# Mutations in a minibinder against a Phaeodactylibacter sorting domain protein

The target was the secretion system C-terminal sorting domain-containing protein from Phaeodactylibacter.

Target sequence: MMKWIKTGALASLFALITFAAQANTTDNSPMRLLSKVMPDQTLRIQLVNLQQQTATVELTDMNGKTLHRDLIKNHNGYARIYDLNEVEDGRYLLTAKQGDDEVIVVVRIKDGTIMTSDKTRK

Starting binder sequence: SPELVKAKLREVIEEASKYGEKEAYIDYLFDLAMDLEDDDDKNIVYDLINKVVEANSAEEAKQALEAFL

Backbone model:
Amino acid sequence: MMKWIKTGALASLFALITFAAQANTTDNSPMRLLSKVMPDQTLRIQLVNLQQQTATVELTDMNGKTLHRDLIKNHNGYARIYDLNEVEDGRYLLTAKQGDDEVIVVVRIKDGTIMTSDKTRK
Amino acid sequence: SPELVKAKLREVIEEASKYGEKEAYIDYLFDLAMDLEDDDDKNIVYDLINKVVEANSAEEAKQALEAFL
């Protein structure tokens, strides 16, 4: 199935469906992003099912300033602990990308408390 | 080495199974992936995490991990 159909709010008017004949050969589970807030103001982040394809994970503020970025190659997954103790209160985006696949989590920090949104896949 | 992963996986299954929740397996496997230094071993654990994510119950997750042994 083609992921760009979920480009949602961009209201892409293109229909790409006319050449989907090749899509049926690789019906694998997509990359998944897991997050878990820990009591010590850290955030456990995992990616699974990378199939050794290049991926990135990035934490940005709402202005697009990068706080952290990892490039992942030759791995089936990713596991990191993000220490957010020195990060100012506010909203941030945690974005995992692999090719055209993109998963976003909103991270909110307020008064030493970390909260995460549901995952949004584009 | 796969044998190192298997030895540690037996410990993961023993400890995580006490909780009766799929998420416990994910938590213990996360710690295992962080503890391993060899990239090939880490990739095995990442694949096991993915299998647990796809499982629909704690019992299905346990069975998926035991199949690797």

All structures and changes in binding described here were predicted by computation, and none was measured.

## Trial 1: Phe30 to Lys

Mutating Phe30 to Lys in the starting binder, the first template, sharply reduced predicted affinity. From helix 2, the phenylalanine had rested against the target's strand residues Arg44, Gln46, Ala79, Arg80 and Ile81. With lysine, the binder could not be placed reliably. A positive charge probably suited this arginine-flanked patch poorly, and the ring's nonpolar packing was given up as well.

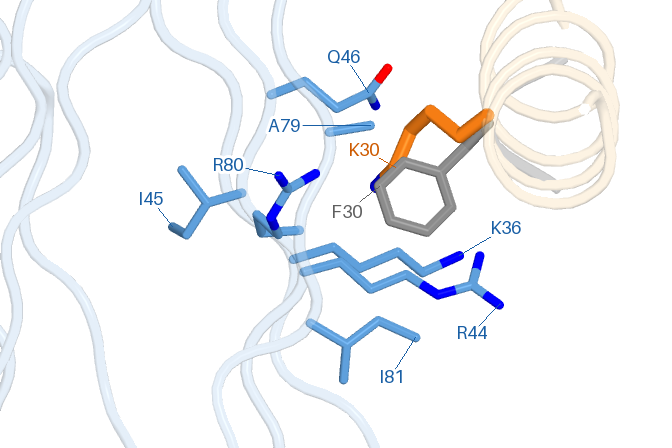
Binder Phe30 (gray) to Lys (orange), laid onto the template's pose, with target residues in blue, including Arg44, Gln46, Ala79 and Arg80. In every panel, a dashed line is a polar contact in that particular model; the discussion ignores those that don't recur across predictions.

## Trial 2: Asp27 to Leu

Predicted affinity fell steeply when binder Asp27 was changed to Leu. The aspartate, also in helix 2, had formed a salt bridge with target Lys36, and the variant gave no dependable complex. Leucine has a similar shape but no charge, so losing the ion pair was a likely cause.

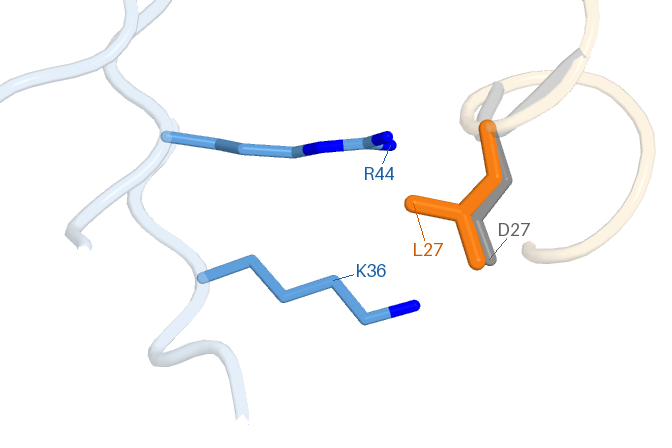
Binder Asp27 to Leu, laid onto the template's pose beside target Lys36 and Arg44.

## Trial 3: Tyr46 to Met

With Tyr46 changed to Met in the binder's helix 3, predicted binding was greatly reduced. The tyrosine had lain across target His75, Asn76, Gly77 and Tyr78, where a loop runs into a strand. The variant's position on the target was uncertain. Glycine leaves the backbone exposed, and a flat ring may have covered that stretch in a way a thin, flexible chain could not.

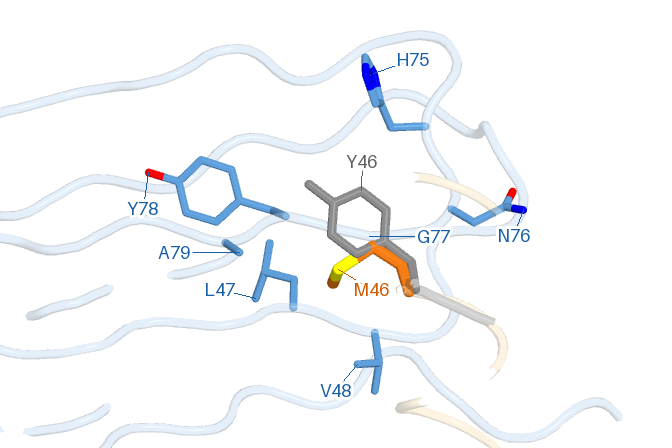
Binder Tyr46 to Met on the template's pose, with target His75, Asn76, Gly77 and Tyr78.

## Trial 4: Asp47 to His

The binder mutation Asp47 to His was expected to reduce affinity. From helix 3, the aspartate had packed against target Asn76 and hydrogen-bonded to it, whereas histidine only grazed that loop residue. The binder also shifted, and its Glu54 lost a hydrogen bond to target Ser29. The bulkier ring apparently could not reproduce the short carboxylate's geometry.

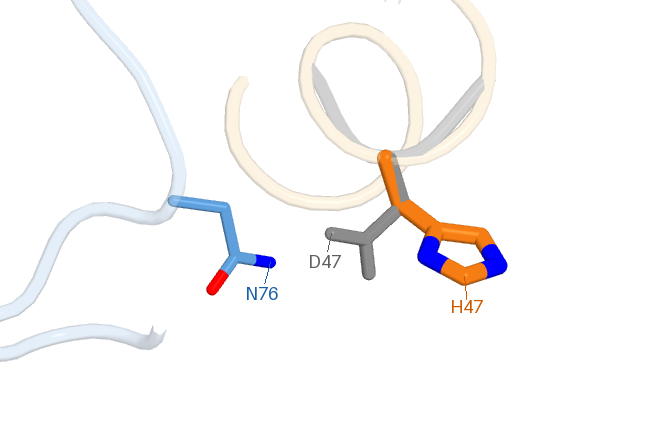
Binder Asp47 to His near target Asn76, with the template laid onto the new pose.

## Trial 5: Val53 to Gln

Changing binder Val53 to Gln lowered predicted affinity. Both side chains, late in helix 3, sat against target Arg32 and Leu34. The binder moved, gaining a hydrogen bond from its Asn50 and a salt bridge from its Glu54, both to target Arg32, while Glu54 lost its bond to target Ser29. The new polar contacts did not compensate, perhaps because a compact nonpolar group better suited the surface beside Leu34.

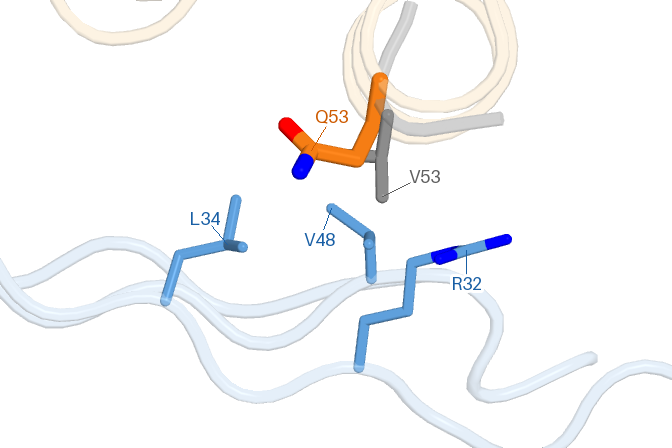
Binder Val53 to Gln, with target Arg32, Leu34 and Val48.

## Trial 6: Asn43 to Ser

Predicted affinity was far lower after binder Asn43 was mutated to Ser. In helix 3, the asparagine had hydrogen-bonded to the backbone of target Asn74 and Asn76 and nestled against His75 and Asn76. No trustworthy binding arrangement emerged for the variant. Serine can form hydrogen bonds too, but was probably too short to hold this loop.

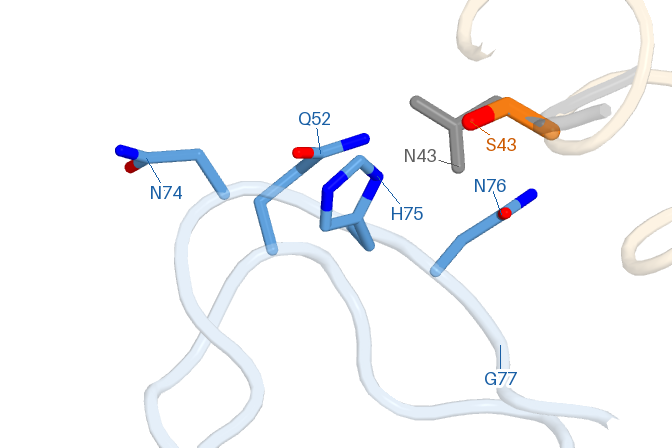
Binder Asn43 to Ser, with target Gln52, Asn74, His75 and Asn76.

## Trial 7: Tyr46 to Gln

Mutating binder Tyr46 to Gln caused a large fall in predicted affinity. As with methionine, the complex could not be modelled with confidence. Neither a nonpolar nor a polar flexible chain had replaced the tyrosine along target His75 to Tyr78, which suggested that this surface needed the broad ring.

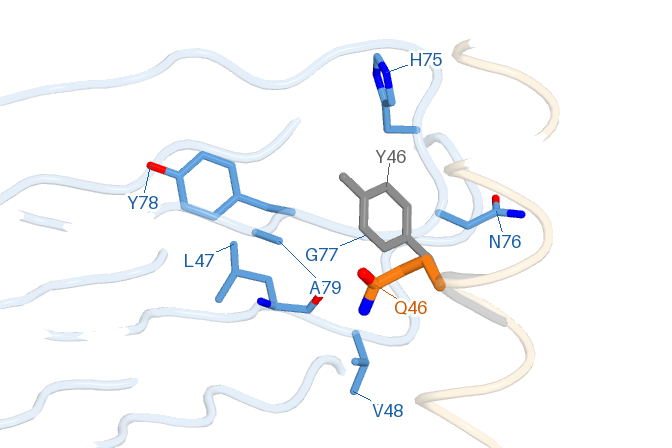
Binder Tyr46 to Gln, laid onto the template's pose by target His75, Asn76, Gly77 and Tyr78.

## Trial 8: Ile49 to Gln

Predicted affinity rose when binder Ile49 was changed to Gln, and this variant became the template. The isoleucine in helix 3 had packed against target Val48. Glutamine only brushed target Gln46 and Val48, and the binder settled into a shifted position. These lighter contacts did not explain the gain, although removing a rigid, branched side chain may have let the helix sit more comfortably.

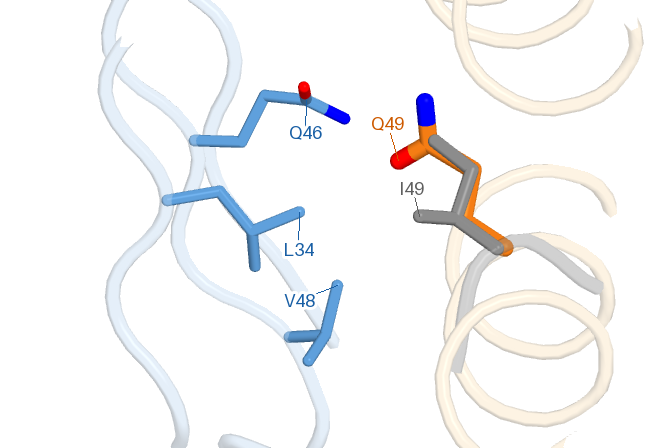
Binder Ile49 to Gln, with target Leu34, Gln46 and Val48.

## Trial 9: Phe30 to Tyr

On the Gln49 template, Phe30 to Tyr was expected to reduce affinity severely. Tyrosine stayed against target Arg44, Gln46 and Ala79 and hydrogen-bonded to the backbone of Ile45 and Arg80, but the packing with Arg80 and Ile81 was gone. Elsewhere, binder Gln49 gained a hydrogen bond to target Gln46, and binder Asn50 came away from target Val48. Accommodating the hydroxyl probably cost more than its bonds returned, consistent with a site that had also disfavored lysine's polar tip.

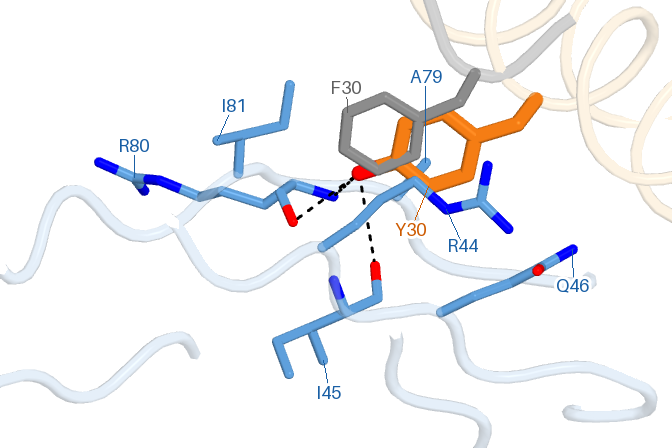
Binder Phe30 to Tyr among target Arg44, Ile45, Gln46, Ala79, Arg80 and Ile81.

## Trial 10: Asp47 to Glu

Lengthening binder Asp47 to Glu reduced predicted binding. The charge was preserved, yet the hydrogen bond and packing with target Asn76 gave way to a marginal contact. Taken with the histidine result, this suggested that the position depended on aspartate's short reach, and that a negative charge alone was not enough.

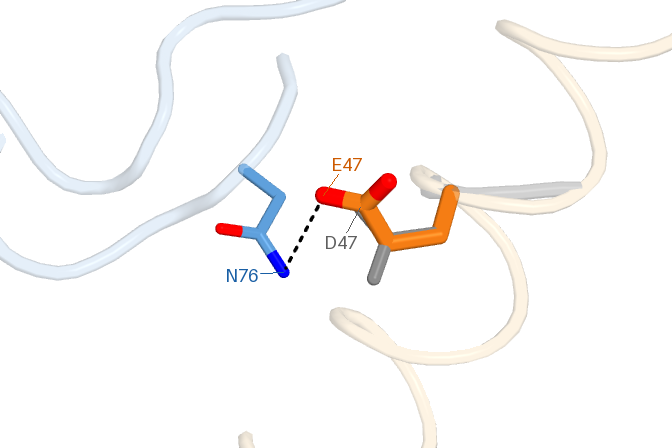
Binder Asp47 to Glu beside target Asn76, with the template placed on the new pose.

## Trial 11: Met34 to Asp

Predicted affinity was lower with binder Met34 mutated to Asp. The methionine had reached from helix 2 to target Ala79, while aspartate kept no lasting contact with the target. Alanine's side chain offers only a methyl group, so a short, charged residue probably had neither the length nor the chemistry to engage it.

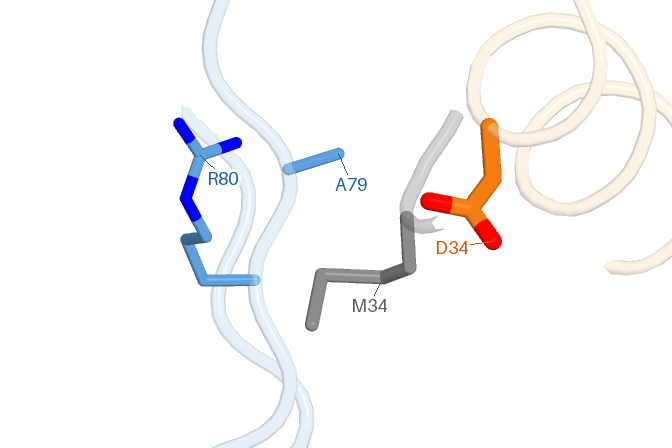
Binder Met34 to Asp, with target Ala79 and Arg80.

## Trial 12: Asn50 to Tyr

Changing binder Asn50 to Tyr improved predicted binding, and the mutation joined Gln49 in the template. Old and new side chains both lay against target Val48 and Asn49 from helix 3. The larger ring may have covered more of that surface, but the unchanged partners offered no clear explanation.

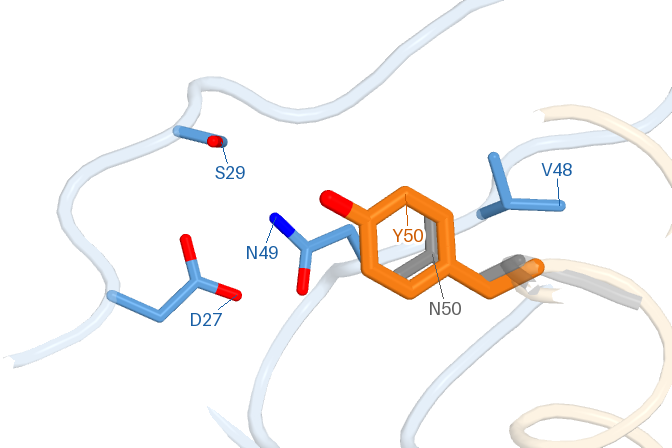
Binder Asn50 to Tyr, with the target's Asp27, Ser29, Val48 and Asn49.

## Trial 13: Phe30 to Met

The binder mutation Phe30 to Met was expected to enhance affinity, and it was carried forward with Gln49 and Tyr50. Methionine retained the packing with target Arg44, Gln46, Ala79 and Arg80, though not Ile81. Relative to the preceding template, the salt bridge to target Arg44 passed from binder Asp27 to Asp31. Binder Gln49 also gained a hydrogen bond to target Gln46 and closer contact with Val48.

Unlike lysine and tyrosine, methionine brought no charge or hydroxyl into this patch. Its flexibility may also have allowed the surrounding contacts to settle better than the rigid phenylalanine ring had.

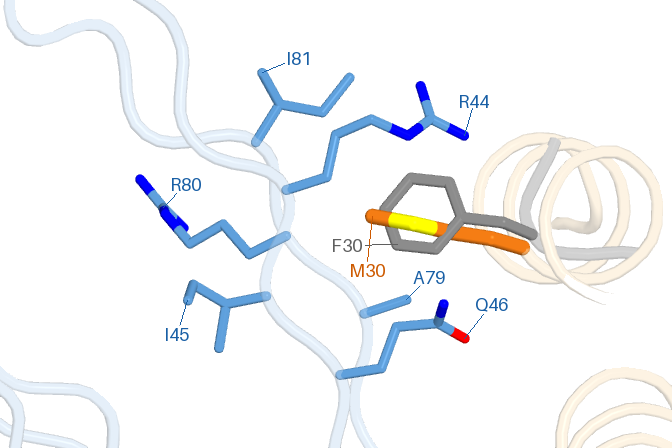
Binder Phe30 to Met among target Arg44, Gln46, Ala79, Arg80 and Ile81.

## Trial 14: Gln49 to Ser

Predicted binding was essentially unchanged when binder Gln49 was shortened to Ser, so the template kept glutamine. Serine gave up the hydrogen bond to target Gln46 and only skimmed that residue and Val48. Binder Glu23 also lost a salt bridge with target Lys36. Glutamine's contacts thus seemed dispensable, and its earlier benefit may have come mainly from removing isoleucine.

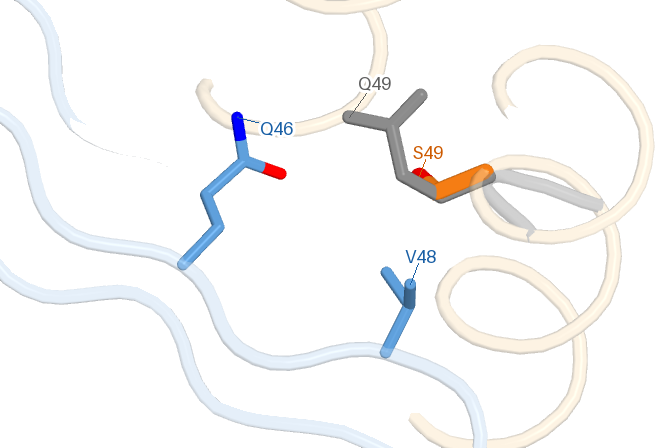
Binder Gln49 to Ser, with target Gln46 and Val48.

## Trial 15: Asn43 to Asp

Mutating binder Asn43 to Asp left predicted affinity about level, and asparagine was retained. Aspartate kept the packing with target His75 and Asn76 and the bond to the Asn76 backbone, while exchanging the bond to the Asn74 backbone for one to target Gln52. As the binder shifted, its Asp27 packed against target Lys36, but target His75 lost a hydrogen bond with binder Asp39 and packing with binder Tyr46. Unlike serine, aspartate matches asparagine's length, which probably kept the loop engaged.

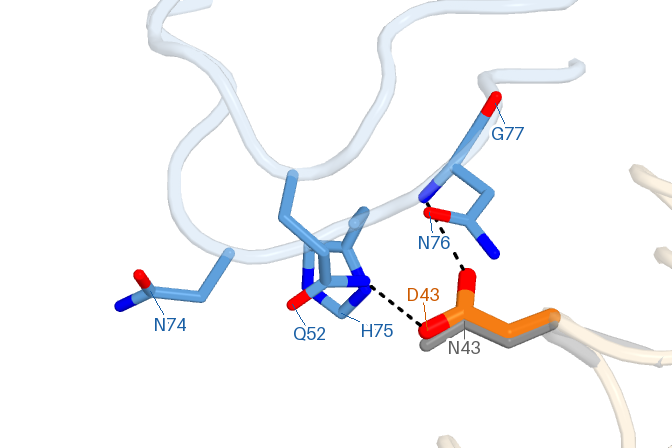
Binder Asn43 to Asp near target Gln52, Asn74, His75 and Asn76, with the template laid onto the new pose.

## Trial 16: Ile26 to Pro

Predicted affinity fell sharply with binder Ile26 changed to Pro. Both residues made only glancing contact with target Gln46, but the binder moved and its Glu23 lost the salt bridge to target Lys36. Proline lacks the backbone amide hydrogen that a helix uses, so it probably distorted helix 2 and disturbed the interface indirectly.

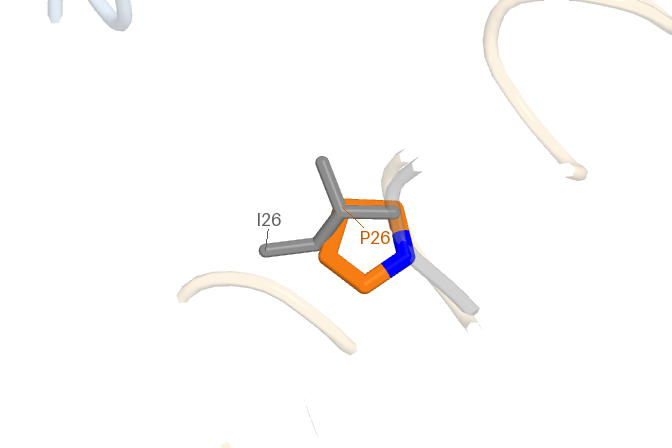
Binder Ile26 to Pro, with the template laid onto the new pose and no target residue near enough to draw.

## Trial 17: Tyr50 to Asn

Returning binder Tyr50 to Asn made little difference to predicted binding, and the template kept tyrosine. The binder shifted, and asparagine still sat against target Val48 and Asn49, without the hydrogen bond that tyrosine had by then formed to Asn49. Tyrosine's earlier advantage therefore did not reappear with Met30 present, and may have depended on the surrounding sequence.

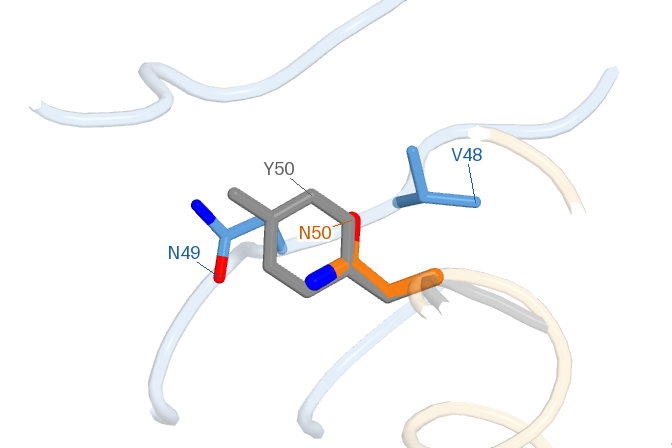
Binder Tyr50 to Asn by target Val48 and Asn49, with the template placed on the new pose.

## Phe30 to Met, Ile49 to Gln and Asn50 to Tyr together

The best design overall carried these three mutations. Its predicted affinity was far higher than the starting binder's, and its interface was modelled with confidence.

Final binder sequence: SPELVKAKLREVIEEASKYGEKEAYIDYLMDLAMDLEDDDDKNIVYDLQYKVVEANSAEEAKQALEAFL

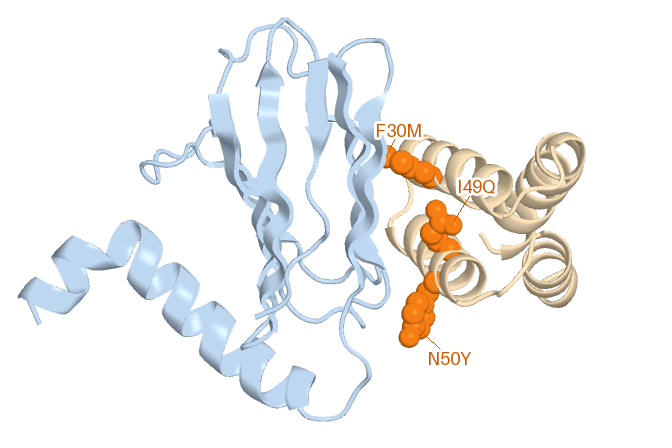
The whole final complex, with the target in pale blue, the binder in pale orange and the side chains that differ from the start as orange spheres.

## What the predictions favored against this target

Along the binder's helix 2, the predictions favored nonpolar packing bordered by acidic residues. Met30 lay against target Arg44, Gln46, Ala79 and Arg80, with Met34 covering target Ala79 and Ile81. Methionine outperformed phenylalanine at position 30. Around them, binder Glu23 and Asp27 paired with target Lys36, and binder Asp31 with target Arg44, although only Asp27 among these acids was tested by mutation.

Along helix 3, the preferred partners for the target's Asn74 to Tyr78 stretch were tyrosine at position 46, asparagine or aspartate at 43, and aspartate at 47. Compact, nonpolar valine was preferred to glutamine at 53, beside target Arg32. The positions facing target Val48 were more permissive: in the final template, glutamine or serine served at 49, and tyrosine or asparagine at 50.

The predictions weighed most heavily against lysine or tyrosine at binder position 30, leucine in place of Asp27, removal of the Tyr46 ring, serine at 43 and proline at 26. They also disfavored aspartate at 34 and larger side chains at 47. Added hydrogen bonds did not reliably raise predicted affinity, and side chains whose length and polarity matched the local surface appeared to matter more.